A nanobody against a bacterial peptidase S26 domain-containing protein

The surface covered by this nanobody was a leucine-rich helix near the N-terminus of a bacterial peptidase S26 domain-containing protein, together with neighboring loop residues. All structures were predicted, and every binding outcome was computed from their interfaces rather than measured.

Target sequence: MQLILASNNQELLLWLFRLRQRFCVTGTSMFPLLQAGDEVLVDTRAYRRRLPEIGDLVVARHPHRQDLKIIKRVVLVNKNGNCFLLGENKAESNDSRSFGFITPYHIIGKVTSKFP

Starting nanobody: QVQLQESGGGLVQAGGSLRLSCAASGRTSSIHAMGWFRKAPGKEREFVAAIILSGGNTYYADSVKGRFAFSRDNAKNTVYLQMNSLKPEDTAVYYCVAAVIVRGYRGGPIVYDYWGQGTQVTVSS

Residues are numbered sequentially along each chain, not by an antibody scheme. In the starting model, target F17 lay among binder A33, F37, F47, A50 and V97, while target L13 met binder H32, A33, I52 and I101. Each variant was made from, and compared with, the best design up to that point, called the reference.

1. The replacement H32I altered a CDR1 histidine that rested against target L13. What it produced was weaker predicted binding. The variant could not be placed reliably on the target, so its contacts were unknown. A β-branched side chain may have fitted this loop position poorly, despite the hydrophobic neighbor.

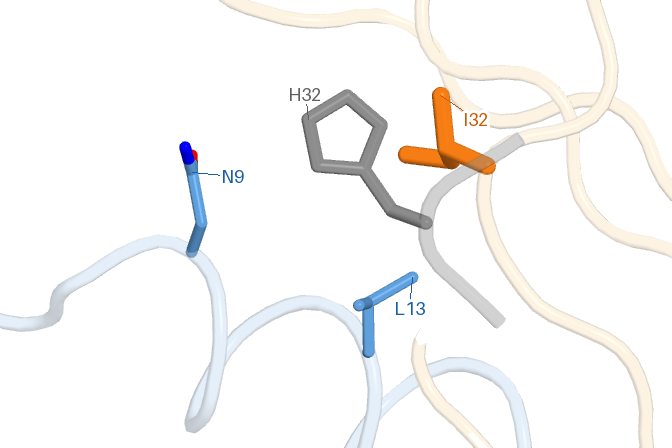
H32I near target N9 and L13, with the old side chain gray, the new one orange and target residues blue. Only one of the repeated predictions is pictured each time, with dashes for its possible hydrogen bonds; a bond that most other predictions lack is treated as absent in the text.

2. H32I was next combined with A50F in CDR2 and D113W in CDR3, where the original residues touched target L13, F17 and L16, respectively. The computed verdict on binding was unfavorable. No dependable complex emerged, and although two added aromatic side chains might have crowded the helix, H32I alone had already been detrimental.

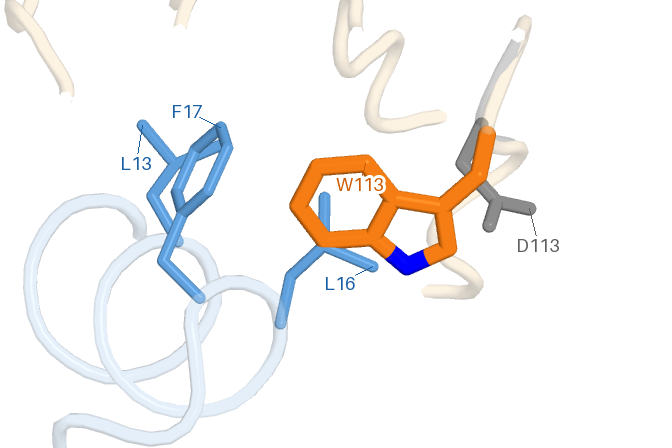
D113W, with the variant overlaid on the earlier pose, near target L13, L16 and F17.

3. I52D put a carboxylate in place of a CDR2 isoleucine that contacted target Q10 and L13. Modeling suggested that it loosened binding. The binding geometry was uncertain, but aspartate plausibly offered the leucine too little nonpolar surface and was costly to remove from water.

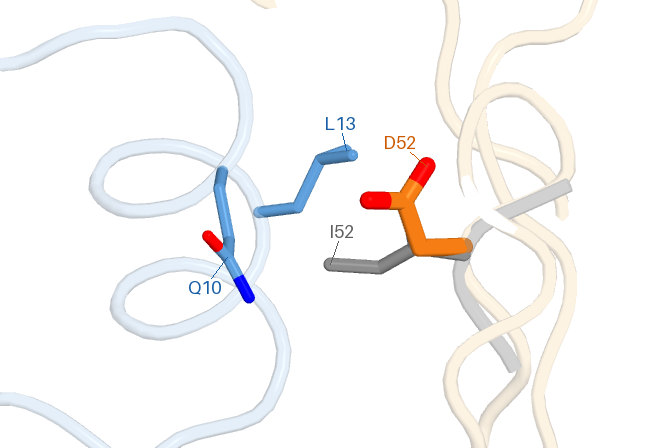
I52D beside target Q10 and L13.

4. Y59D replaced a CDR2 tyrosine that hydrogen-bonded to target Q10 and lay against L14 and L19. It yielded a binder predicted to hold the target more loosely. The model settled on no trustworthy arrangement; a short, charged side chain probably could not cover the two leucines as the ring had.

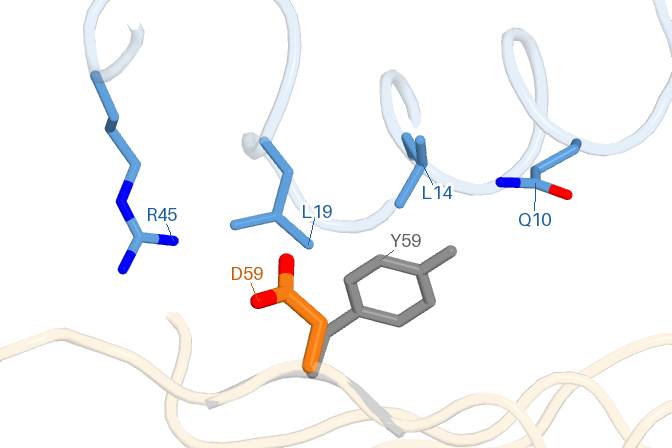
Y59D, overlaid on the earlier pose, with target Q10, L14, L19 and R45.

5. A99G removed a methyl group from a CDR3 residue that only grazed target L13 and L16. Predicted affinity rose, and the variant became the reference. Glycine kept the same marginal contacts, which therefore did not explain the gain. Extra backbone freedom may have helped the loop settle.

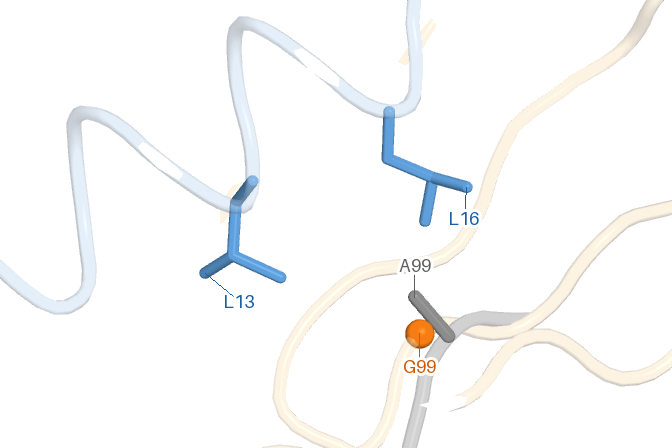
A99G near target L13 and L16.

6. A33E, G35R and A50Y enlarged three small binder residues: A33 touched target L13 and F17, G35 brushed F17, and A50 rested against it. Together they produced much weaker predicted binding, with no reliable placement. Bulk and charge probably obstructed the space for the phenylalanine, although no single replacement could be blamed.

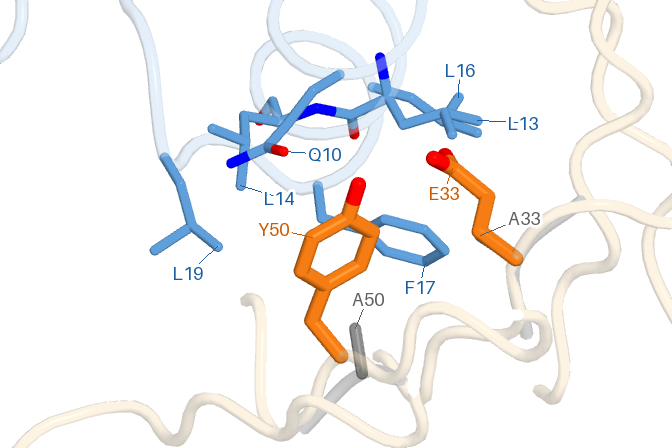
A50Y and A33E, overlaid on the earlier pose, with target residues including L13, L14 and F17.

7. I52N introduced a neutral amide where the reference's isoleucine contacted target L13. The computed verdict on binding was strongly unfavorable, and the new contacts could not be established. Since aspartate had also fared poorly here, loss of hydrophobic packing seemed a likelier cause than charge alone.

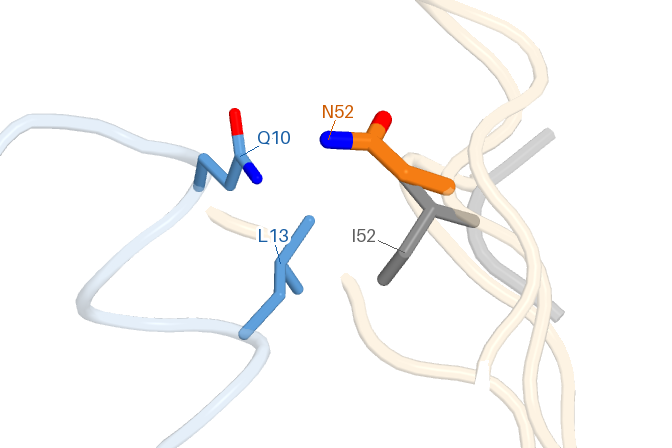
I52N beside target Q10 and L13.

8. H32N came with the CDR3 replacements G108L and I110K. The histidine lay against target L13, whereas the other two residues had no consistent target partner. The modeled complex suggested tighter binding, and all three replacements were carried forward. N32 retained the L13 contact, while L108 grazed target P116 and K110 grazed target L12. These light additions may have helped, but the individual contributions were not separated.

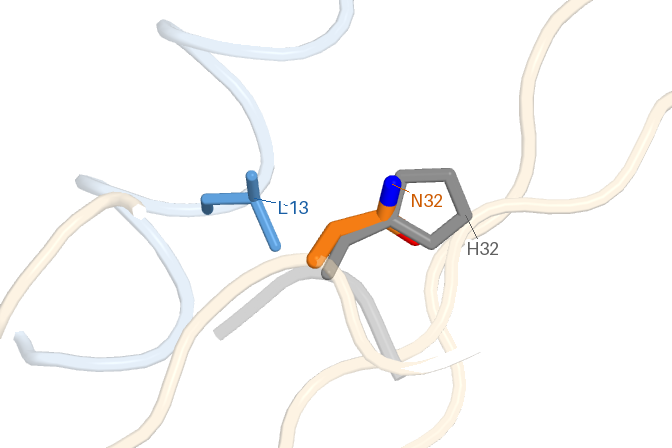
H32N beside target L13.

9. V97A shortened a valine at the base of CDR3 that pressed against target F17. It yielded a looser binder in the prediction. Alanine scarcely reached the ring, suggesting that the two lost methyl groups had supplied useful packing. Binder K65 also came near target R45, a possible source of repulsion.

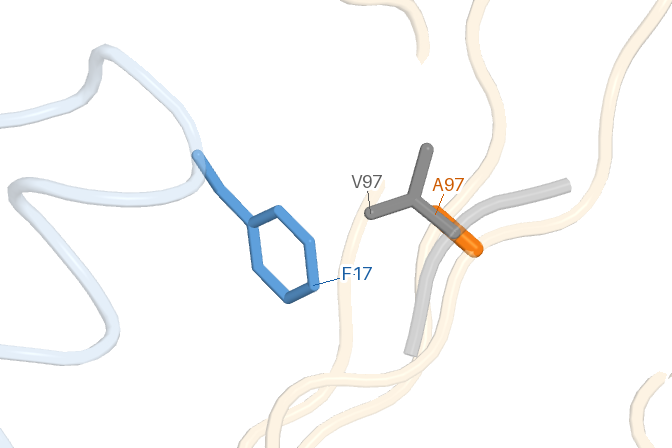
V97A beside target F17.

10. A50I, Y59F and K110Y were made together. In the reference, A50 contacted target F17, Y59 covered target L14 and L19, and K110 skimmed target L12. Computed affinity fell sharply. The nanobody shifted, bringing I50 against target L76 and F59 against target L86, while Y110 found no lasting partner. Contacts of binder A33 with target F17 and binder V111 with target W15 disappeared. Crowding at position 50 was a plausible cause, though it was not tested alone.

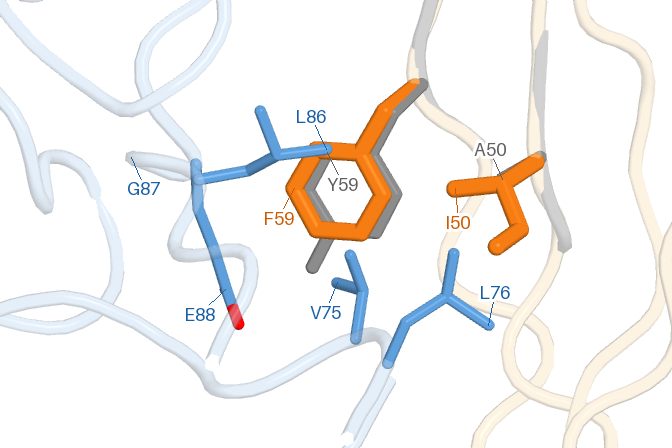
Y59F and A50I, with the old binder overlaid on the new pose, near target V75, L76, L86, G87 and E88.

11. I52L, Y59H and G99Q changed the binder's isoleucine on target L13, its tyrosine on target L14 and L19, and its glycine at the fringe of target L13 and L16. What they produced was far weaker predicted binding. Without a credible complex, altered branching, a smaller and more polar ring, and added bulk in CDR3 all remained possible reasons.

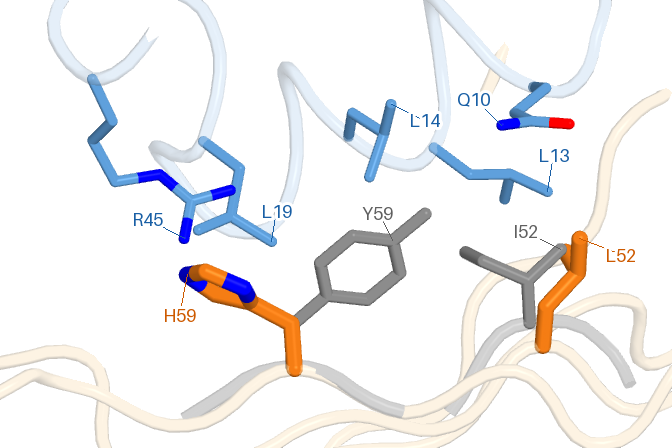
Y59H and I52L, overlaid on the earlier pose, with target Q10, L13, L14, L19 and R45.

12. D113W, now alone, replaced the CDR3 aspartate lying against target L16. The predicted effect on binding was unfavorable. Tryptophan still contacted L16, but binder V111 lost its contact with target W15. The large indole may have disturbed the loop without gaining a new partner.

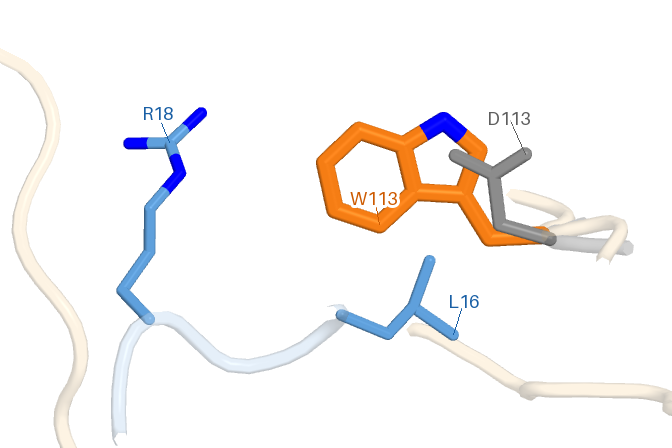
D113W near target L16 and R18.

13. Y112R replaced a CDR3 tyrosine that made no persistent contact with the target. The modeled complex suggested tighter binding, and this variant became the reference. Arginine made no persistent contact either, and binder V111 ceased to pack against target L12, so the contacts left the improvement unexplained.

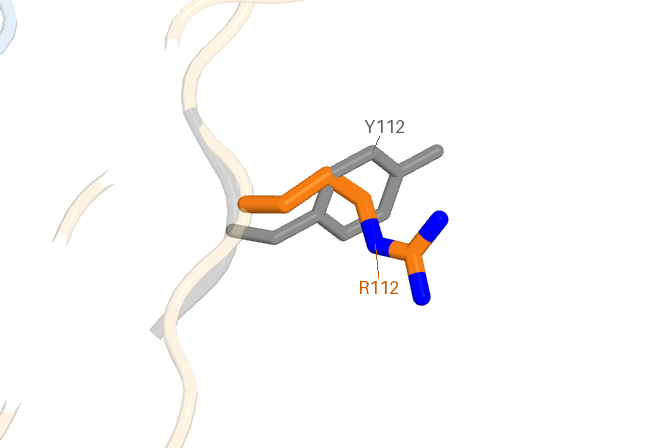
Y112R, with no target residue close enough to be drawn.

14. G35Y placed an aromatic side chain on a CDR1 glycine that lightly touched target F17. It yielded a binder predicted to be much looser, with no well-defined position on the target. Tyrosine probably filled room needed by F17, an inference consistent with the earlier variant containing G35R.

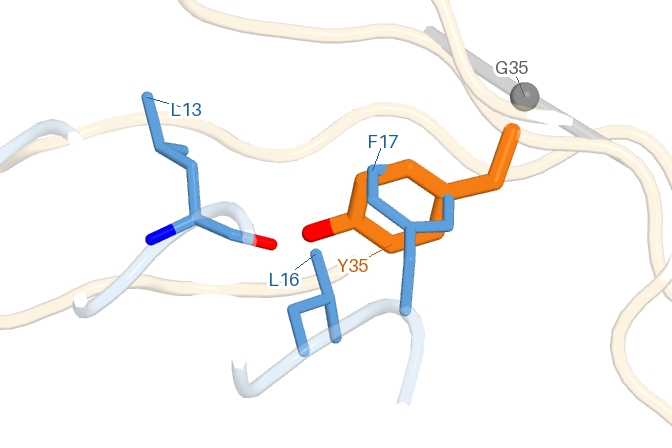
G35Y, overlaid on the earlier pose, with target L13, L16 and F17.

15. P109Y replaced a CDR3 proline nestled against target L12 and P116. Predicted affinity dropped steeply. Tyrosine made only glancing contacts with target N9 and L12 and no longer met P116. Proline's compact ring had probably provided both close packing and a useful constraint on the loop.

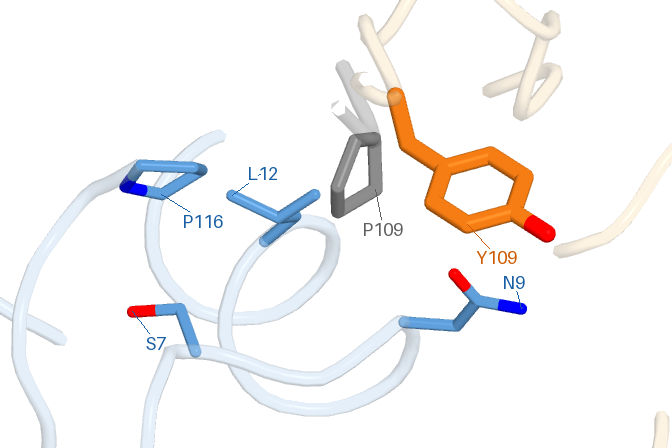
P109Y among target S7, N9, L12 and P116.

The best design was variant 13, which carried H32N, A99G, G108L, I110K and Y112R. Its interface was modeled with confidence, and its predicted binding was far better than that of the starting nanobody.

Final nanobody: QVQLQESGGGLVQAGGSLRLSCAASGRTSSINAMGWFRKAPGKEREFVAAIILSGGNTYYADSVKGRFAFSRDNAKNTVYLQMNSLKPEDTAVYYCVAGVIVRGYRGLPKVRDYWGQGTQVTVSS

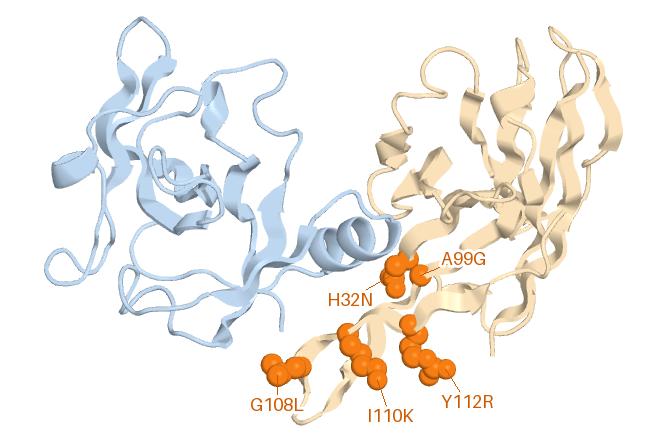
The whole final complex, with the target pale blue, the binder pale orange and side chains differing from the start as orange spheres.

The predictions favored a binder that enclosed the nonpolar side chains of the target helix while leaving them room. Around target F17, this meant aromatic binder residues at 37 and 47, valine rather than alanine at 97, and small residues at 33, 35 and 50, although 33 and 50 were changed only in combinations. The target's leucines were best served by the hydrophobic surfaces of binder I52, Y59 and P109, supported by the untested I101 and V111. Two polar contacts, also untested, appeared in both the starting and final models: a backbone hydrogen bond between binder R45 and target R18, and a salt bridge between binder D62 and target R48.

Predicted gains arose mostly at positions with little direct contact, through G99, R112 and the combination of N32, L108 and K110. The models disfavored bulk in the space around target F17, short polar side chains at binder positions 52 and 59, isoleucine at 32, and large aromatics at 109 and 113.